# Mutating an antibody Fv against a DUF493 protein

The target was a DUF493 domain-containing protein from Desulfovibrionaceae.

Target sequence: MLTDQALESLRKKLEECHEWPCRYMFKFIVPQEQSHQLCAVLDMMPACERASSSGKYVSITIEEKMSSPDEVVMIYQKASTVPGVLAL

Starting Fv (heavy chain H: and light chain L:, each numbered sequentially): VH: EVQLVESGGGLVQPGGSLRLSCAASGFDFSDSVMHWVRQAPGKGLEWVASITISISLISYADSVKGRFTISADTSKNTAYLQMNSLRAEDTAVYYCARITFDFDDDSDNDYSAYWGQGTLVTVSS VL: DIQMTQSPSSLSASVGDRVTITCRASQSLSYLGLAWYQQKPGKAPKLLIYSVDDLQSGVPSRFSGSRSGTDFTLTISSLQPEDFATYYCQQTYFDNILTFGQGTKVELK

Co-folded model of the target and the binder:
Amino acid sequence: MLTDQALESLRKKLEECHEWPCRYMFKFIVPQEQSHQLCAVLDMMPACERASSSGKYVSITIEEKMSSPDEVVMIYQKASTVPGVLAL
Amino acid sequence: EVQLVESGGGLVQPGGSLRLSCAASGFDFSDSVMHWVRQAPGKGLEWVASITISISLISYADSVKGRFTISADTSKNTAYLQMNSLRAEDTAVYYCARITFDFDDDSDNDYSAYWGQGTLVTVSS
Amino acid sequence: DIQMTQSPSSLSASVGDRVTITCRASQSLSYLGLAWYQQKPGKAPKLLIYSVDDLQSGVPSRFSGSRSGTDFTLTISSLQPEDFATYYCQQTYFDNILTFGQGTKVELK
């Protein structure tokens, strides 16, 4: 789970650096066996997946139209509930 | 060739301030996770702070929270650690490091852990 | 806050010995972020193994990693003169918080 401090730093960046709505790009690293759970939790389809050379992890890129900074923050919060996920 | 070069260390009195810099080259700085890790003389490694640069996701160790600030300037490919209210127990070699999973490009490595050579901070009256 | 407890704190061994170093996590962890480093005096740490058992490019195959539950193990199958060093485990968490074990110094017997 993301800390309140991490969420606030993220929200500030989103408010300062983006016009809304916009197409936002999410990048996550996740254990290969958890990739379908990540997509299910987010209710989103990846634009791109790239497996690690060992096959143990995947990089998942999701591009979606986002209406506000709060919507983006919610996606990161949801992703943080999946075991082993990292945000990039 | 990846390079991380720390600078800004030195001798400072308790309560003083110091700013460390980590000049980076040889990788995409804006897509990096950068860390500061310190090591007191004769002691183990202690994580200090991290920044996921692309999204400004920042974390601090409890021992430095409120006193230290990590930041990054992508126009200069440089990470910083502003250290305020320094204490004797902050005496250490400070390393900057790039430690992240990296599927970028056609690299054979899925994971990178590059460290600078460190810069010494001594807090003494 | 998850603690990484590394054991032993030091050991003495001879060239050719099999050496085993253990890190125990205080809670269940994703294996994704677990790494092992070697550090020699006056030098920055050097990555040996990432993600429990993936050997970094250029690291000799005598180094290996494994996991059993919350116990993570670094093994050196046949110790060489250049392997006398201090070893650290390191875990990466969400928000890129890092935790290091206390270190294990491997000394010549």
């Amino acid at each position: 789970m993301l800390t309140d401090q991490a969420l606030e730093s993220l929200r500030k960046k989103l408010e300062e650096c983006h016009e809304w709505p916009c197409r936002y790009m999410f990048k996550f690293i996740v254990p290969q066996e958890q990739s379908h759970q990540l997509c299910a939790v987010l209710d989103m389809m990846p634009a791109c997946e790239r497996a690690s050379s060992s096959g143990k992890y995947v990089s998942i890129t999701i591009e979606e139209k986002m209406s506000s900074p709060d919507e983006v923050v919610m996606i990161y919060q949801k992703a943080s509930t999946v075991p082993g996920v990292l945000a990039l | 060739e990846v390079q991380l070069v720390e600078s800004g260390g030195g001798l400072v009195q308790p309560g003083g301030s110091l700013r460390l810099s980590c000049a980076a080259s040889g990788f995409d700085f804006s897509d990096s996770v950068m860390h500061w890790v310190r090591q007191a003389p004769g002691k183990g490694l202690e994580w200090v702070a991290s920044i996921t640069i692309s999204i400004s996701l920042i974390s601090y160790a409890d021992s430095v929270k409120g006193r230290f600030t990590i930041s990054a300037d992508t126009s200069k490919n440089t990470a910083y650690l502003q250290m305020n209210s320094l204490r004797a127990e902050d005496t250490a070699v400070y390393y900057c490091a790039r430690i992240t999973f990296d599927f970028d490009d056609d690299s054979d490595n899925d994971y990178s852990a590059y460290w600078g050579q460190g810069t010494l901070v001594t807090v003494s009256s | 806050d998850i603690q990484m407890t590394q054991s032993p704190s030091s050991l003495s061994a001879s060239v050719g010995d099999r050496v085993t170093i253990t890190c125990r996590a205080s809670q269940s962890l994703s294996y994704l972020g677990l790494a092992w480093y070697q550090q020699k005096p006056g030098k920055a740490p050097k990555l040996l193994i990432y993600s429990v058992d993936d050997l970094q490019s250029g690291v000799p195959s005598r180094f290996s990693g494994s996991r059993s539950g919350t116990d993570f193990t670094l093994t050196i199958s046949s110790l060489q003169p250049e392997d006398f060093a201090t070893y650290y485990c390191q875990q990466t968490y969400f928000d890129n918080i890092l935790t290091f074990g206390q270190g294990t110094k491997v000394e010549l017997k």

All structures and effects on binding described here were computed, not measured.

## Variant 1: H:D110F

H:D110F, in CDR-H3, left predicted binding unchanged. The aspartate had hydrogen-bonded to Ser53 in a target loop, whereas phenylalanine lay against the target's Ile29 and Tyr57. H:Asp108 picked up a bond to Ser53, which may have compensated. The starting design remained the incumbent.

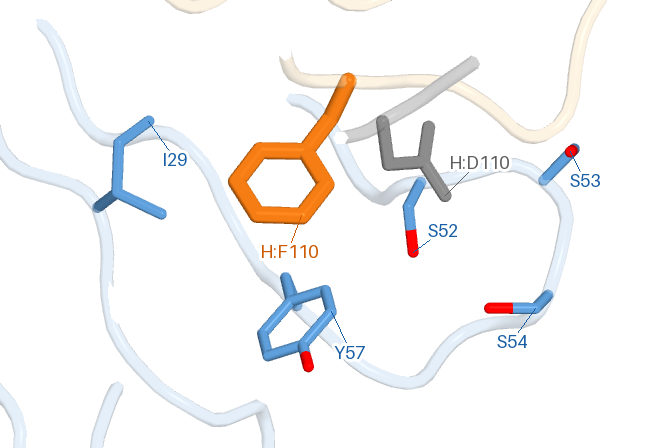
H:D110F near target Ile29, Ser52, Ser53, Ser54 and Tyr57, with the old side chain gray, the new one orange and target residues blue. In every panel, a dashed line is a polar contact in that particular model; the discussion ignores those that don't recur across predictions.

## Variant 2: L:Y31E

Predicted affinity held steady with L:Y31E in CDR-L1, and the mutation was not kept. The tyrosine's hydrogen bond to target Glu33 disappeared, and glutamate found no lasting partner, suggesting that this bond was dispensable.

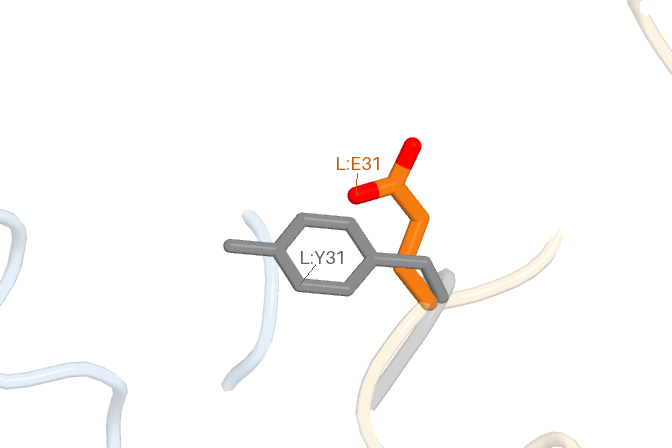
L:Y31E, with the old binder overlaid on the new pose and no target residue near enough to draw.

## Variant 3: H:D110N, L:Y31F, L:D54R, L:F94Y

Together, H:D110N, L:Y31F, L:D54R and L:F94Y caused a large predicted loss and were discarded. No reliable complex emerged. Arginine at L:54 in CDR-L2 could have repelled target Lys56, the aspartate's salt-bridge partner. Tyrosine at L:94 in CDR-L3 added a hydroxyl where phenylalanine had nestled among target Leu2, Val85, Leu86 and Ala87. Neither explanation was tested separately.

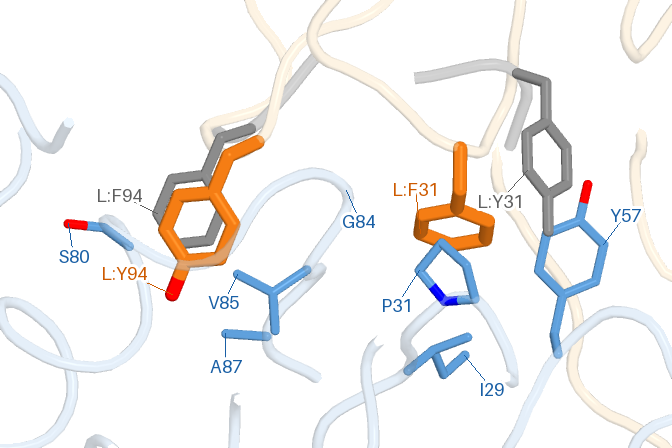
L:F94Y and L:Y31F with target Ile29, Pro31, Tyr57, Val85 and Ala87.

## Variant 4: L:D54E

L:D54E made no appreciable difference to predicted binding, so the incumbent stood. The longer acid gave up the salt bridge to target Lys56 and the hydrogen bond to Tyr57, bonding to Ser54 instead. This loop apparently accepted either polar arrangement.

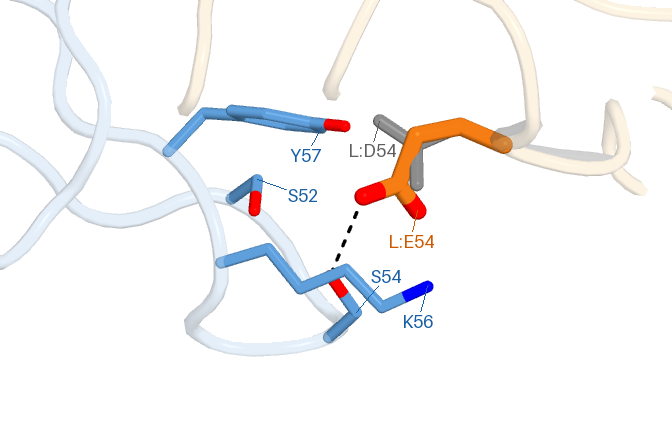
L:D54E in overlay with target Ser52, Ser54, Lys56 and Tyr57.

## Variant 5: L:D95E

With L:D95E in CDR-L3, predicted binding improved, and this variant became the incumbent. Aspartate had rested against target Leu2. In a shifted pose, glutamate formed a salt bridge with helical Lys13 and a backbone-to-backbone hydrogen bond with Ala87, while H:Asp31 paired with target Lys27. The extra methylene plausibly supplied useful reach, though the repositioning may also have contributed.

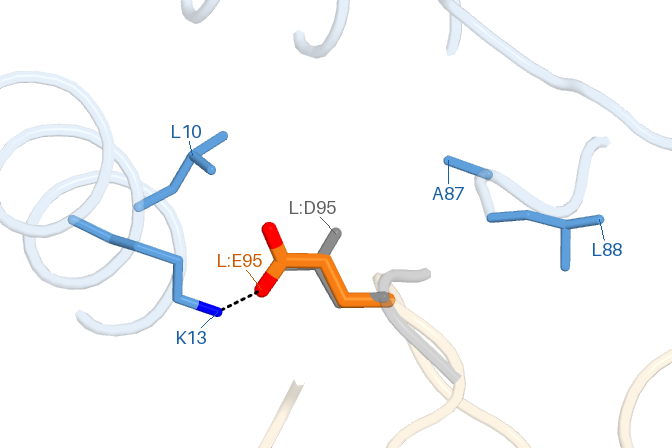
L:D95E in overlay with target Leu10, Lys13, Ala87 and Leu88.

## Variant 6: L:S51K

Predicted affinity decreased sharply with L:S51K in CDR-L2, which was dropped. Serine had sat against target Tyr57 and hydrogen-bonded to it. Lysine yielded no dependable pose, perhaps because a long, charged side chain could not fit beside that ring.

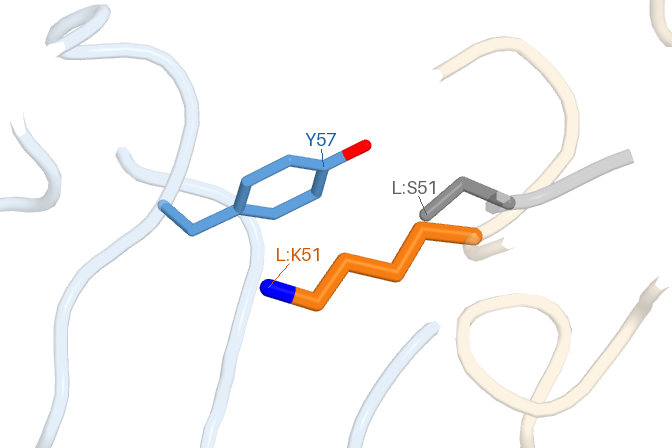
L:S51K beside target Tyr57.

## Variant 7: H:F103Q, H:D108Y, L:L32H, L:Y93M

Combining H:F103Q, H:D108Y, L:L32H and L:Y93M greatly reduced predicted binding, leaving the incumbent in place. H:Phe103 in CDR-H3 had spread across the target's strands, from Ile29 to Arg50, Ala51, Tyr57 and Ser59. In the altered pose, glutamine reached only Ile29 and Ser59, and L:His32 in CDR-L1 lost the leucine's packing around Pro31. New contacts from H:Tyr108 to target Ile29 and Leu86, and from L:Met93 to Lys13, apparently could not compensate.

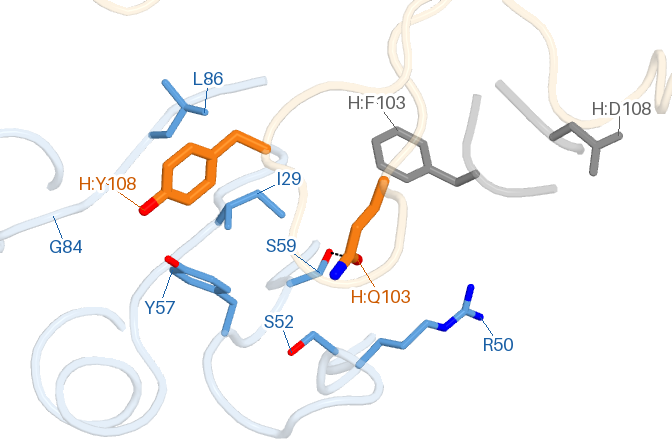
H:F103Q and H:D108Y in overlay with target Ile29, Arg50, Tyr57, Ser59 and Leu86.

## Variant 8: H:S54P, H:L57Y, H:S59A, H:F101S

The set H:S54P, H:L57Y, H:S59A and H:F101S was rejected after a steep predicted loss, with no trustworthy pose. The mutated CDR-H2 positions had made little contact in the incumbent, but H:Phe101 in CDR-H3 had covered target Ile29, Tyr57 and Leu86. Serine probably left that hydrophobic patch bare, although proline could also have distorted CDR-H2.

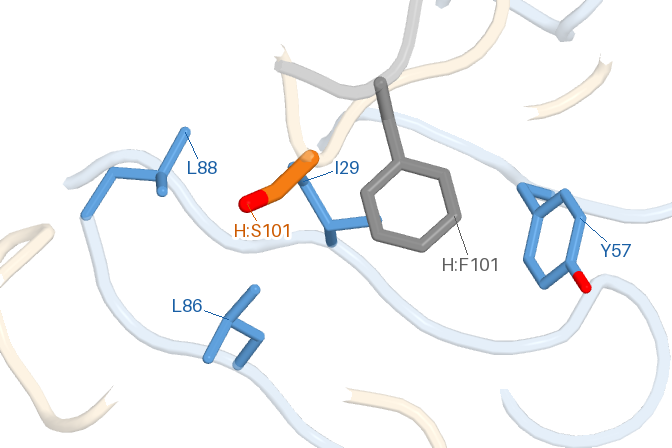
H:F101S overlaid on the earlier pose, with target Ile29, Tyr57, Leu86 and Leu88.

## Variant 9: H:I58T, H:F101G, H:D110E, L:Y93H

Predicted binding was much reduced by H:I58T, H:F101G, H:D110E and L:Y93H, and none was retained. The pose moved, H:Gly101 offered nothing to the hydrophobic patch, and H:Glu110 lost the aspartate's hydrogen bonds to target Ser52, Ser53 and Ser54. H:Thr58 and L:His93 merely grazed the target. Since H:Asp110 had been replaceable earlier, the missing ring seemed the likelier cause.

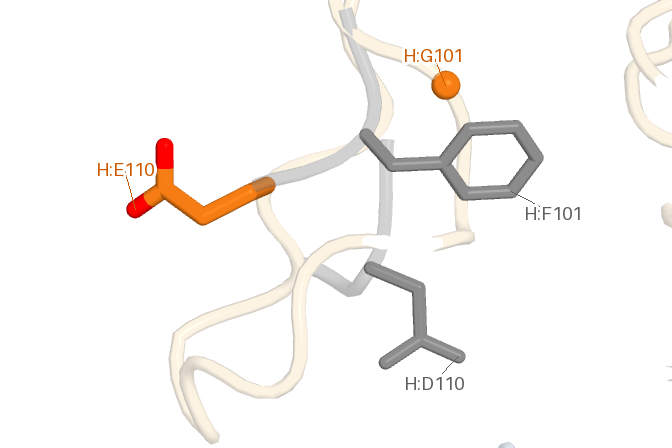
H:D110E and H:F101G in overlay, with no target residue near enough to draw.

## Variant 10: H:S59D, H:F103V, H:D108L, L:F94Y

H:S59D, H:F103V, H:D108L and L:F94Y sharply decreased predicted affinity and were set aside. The complex could not be modelled with confidence. Valine was probably too small to span the strands as H:Phe103 had, while L:Tyr94 again brought a hydroxyl into nonpolar surroundings. Their shares of the loss remained unknown.

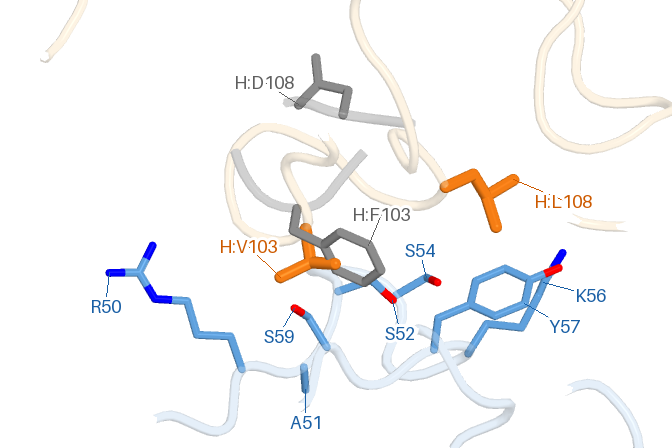
H:F103V and H:D108L with target Arg50, Ala51, Ser52, Tyr57 and Ser59.

## Variant 11: L:L32H, L:S51N, L:T92L, L:Y93V

A predicted loss followed L:L32H, L:S51N, L:T92L and L:Y93V, so the incumbent stayed. As the pose shifted, L:Asn51 preserved the hydrogen bond to target Tyr57, but L:His32 again lost contact. In CDR-L3, L:Val93 lacked the tyrosine's bond to the target's Thr3 backbone, and L:Leu92 had no stable partner. Weaker light-chain anchoring was a plausible explanation.

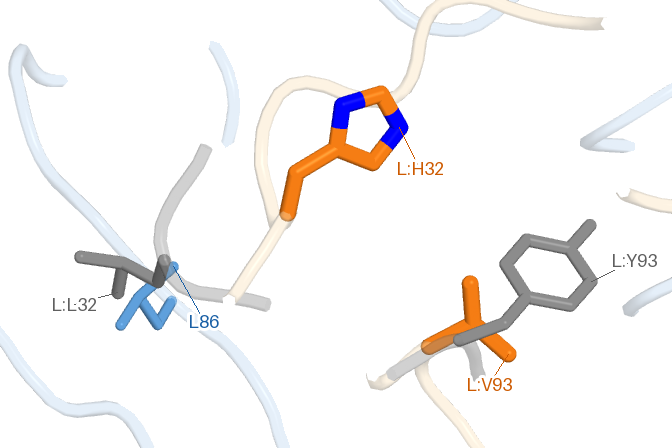
L:L32H and L:Y93V in overlay with target Leu86.

## Variant 12: H:I99L, H:D102N, L:Y93T, L:N96Q

H:I99L, H:D102N, L:Y93T and L:N96Q produced a large predicted gain, and all entered the new incumbent. Their own contacts did not explain it. In CDR-H3, H:Leu99 made no steady contact and H:Asn102 brushed target Ser52; in CDR-L3, L:Thr93 and L:Gln96 only skimmed Leu86.

The pose shifted, however, bringing H:Ile55 against target Tyr76 and H:Ser56 against Ser9 and Lys13. The mutations may have acted indirectly, by seating CDR-H2 on the target's helices.

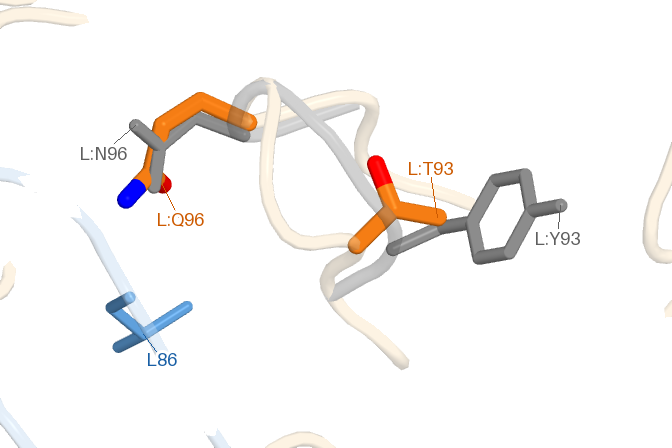
L:Y93T and L:N96Q in overlay with target Leu86.

## Variant 13: H:I58K, H:N109Y, L:Y31F, L:L32D

Predicted affinity decreased with H:I58K, H:N109Y, L:Y31F and L:L32D, which were not adopted. H:Lys58 kept the backbone hydrogen bond to target Ser9, and H:Tyr109 gained one to Ser53. L:Phe31 exchanged contacts with target Pro31 and Glu33 for Gly84, while L:Asp32 lost the leucine's packing and scarcely reached Tyr57. An acid near target Glu33 may also have been unfavorable.

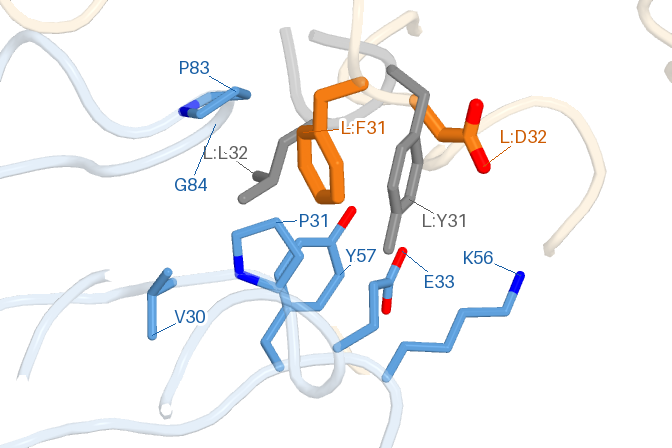
L:Y31F and L:L32D with target Pro31, Glu33, Tyr57 and Gly84.

## Variant 14: L:Q96N

The reversion L:Q96N reduced predicted binding, so glutamine stayed. A faint contact with target Leu86 gave way to an equally faint one with Ala87, too little to explain the result. Still, this single mutation suggested that L:Gln96 had contributed to variant 12's gain.

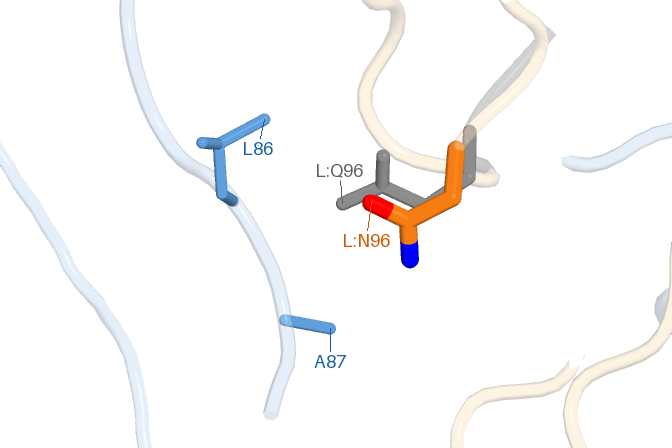
L:Q96N with target Leu86 and Ala87.

## Variant 15: H:S59Q, H:F101K, H:D105W, H:D110F

For H:S59Q, H:F101K, H:D105W and H:D110F, the predicted loss was large, and the incumbent was retained. No credible pose was found. The mutations put a charge where H:Phe101 had met hydrophobic residues, removed H:Asp105's salt bridge to target Arg50, and eliminated H:Asp110's side-chain bonds to the serine loop. H:D110F alone had been tolerated, though in an earlier background.

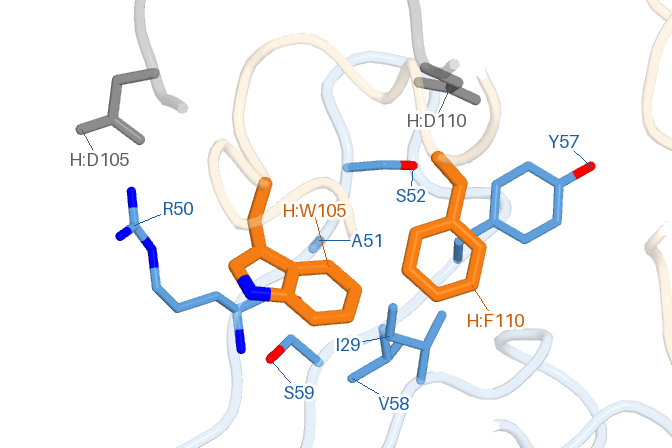
H:D110F and H:D105W overlaid on the earlier pose, with target Ile29, Arg50, Ser52 and Tyr57.

## Variant 16: L:L32R

L:L32R increased predicted affinity and was carried forward. Leucine had packed against target Pro31, Tyr57 and Gly84. Arginine kept the Pro31 contact, hydrogen-bonded to Tyr57 and formed a salt bridge with Glu33. Its long aliphatic stem and positive tip probably suited this mixed surface, which histidine and aspartate had hardly engaged.

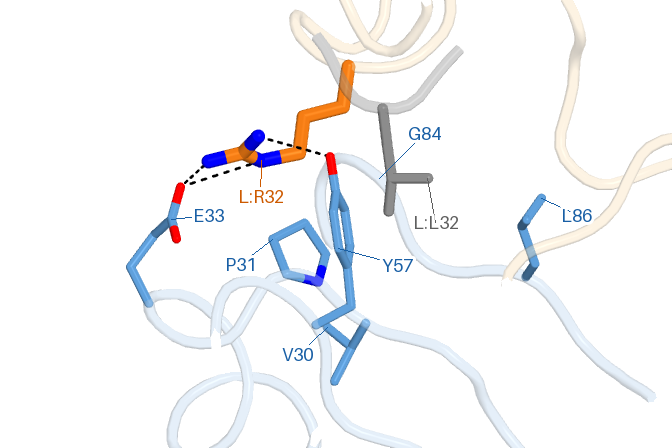
L:L32R with target Val30, Pro31, Glu33, Tyr57, Gly84 and Leu86.

## The final design

Variant 16 was the best overall, with a confidently modelled interface and a large predicted gain over the start. It carried H:I99L, H:D102N, L:L32R, L:Y93T, L:D95E and L:N96Q.

Final Fv: VH: EVQLVESGGGLVQPGGSLRLSCAASGFDFSDSVMHWVRQAPGKGLEWVASITISISLISYADSVKGRFTISADTSKNTAYLQMNSLRAEDTAVYYCARLTFNFDDDSDNDYSAYWGQGTLVTVSS VL: DIQMTQSPSSLSASVGDRVTITCRASQSLSYRGLAWYQQKPGKAPKLLIYSVDDLQSGVPSRFSGSRSGTDFTLTISSLQPEDFATYYCQQTTFEQILTFGQGTKVELK

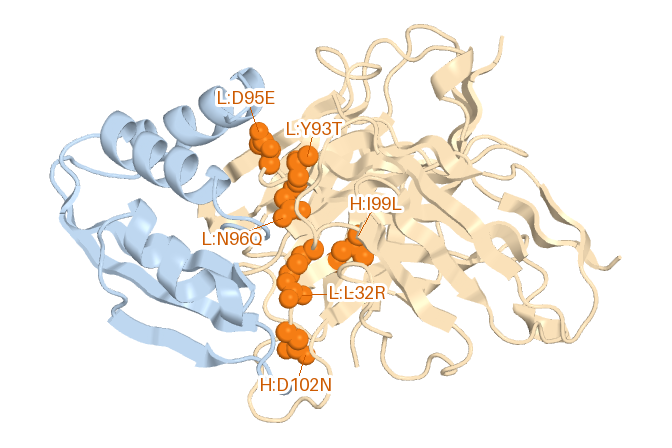
The final complex, with the target pale blue, the binder pale orange and mutated side chains as orange spheres.

## What this target wants from a binder

The predictions favored phenylalanines at H:101, over target Ile29, Tyr57 and Leu86; at H:103, across the strands; and at L:94, between Leu2 and the Val85–Ala87 loop. Every variant replacing one of them suffered a large predicted loss, though always alongside other mutations. Aliphatic H:Ile55 and H:Leu57 covered the target's helices near Leu10, supported by backbone hydrogen bonds from H:Ser56 and H:Ile58 to Ser9.

Around this core, the models favored arginine at L:32 facing target Glu33, a small hydrogen-bonding residue at L:51, glutamine at L:96 and glutamate at L:95. That glutamate ended up against target Leu2, Thr3 and Ala6, without its earlier bridge to Lys13. Acids at H:31, H:105 and L:54 complemented target Lys27, Arg50 and Lys56, while L:31, L:54 and H:110 each tolerated a lone substitution.

The clearest mutation to avoid was lysine at L:51. With less certainty, the predictions also disfavored histidine or aspartate at L:32, and smaller or more polar replacements for the core phenylalanines.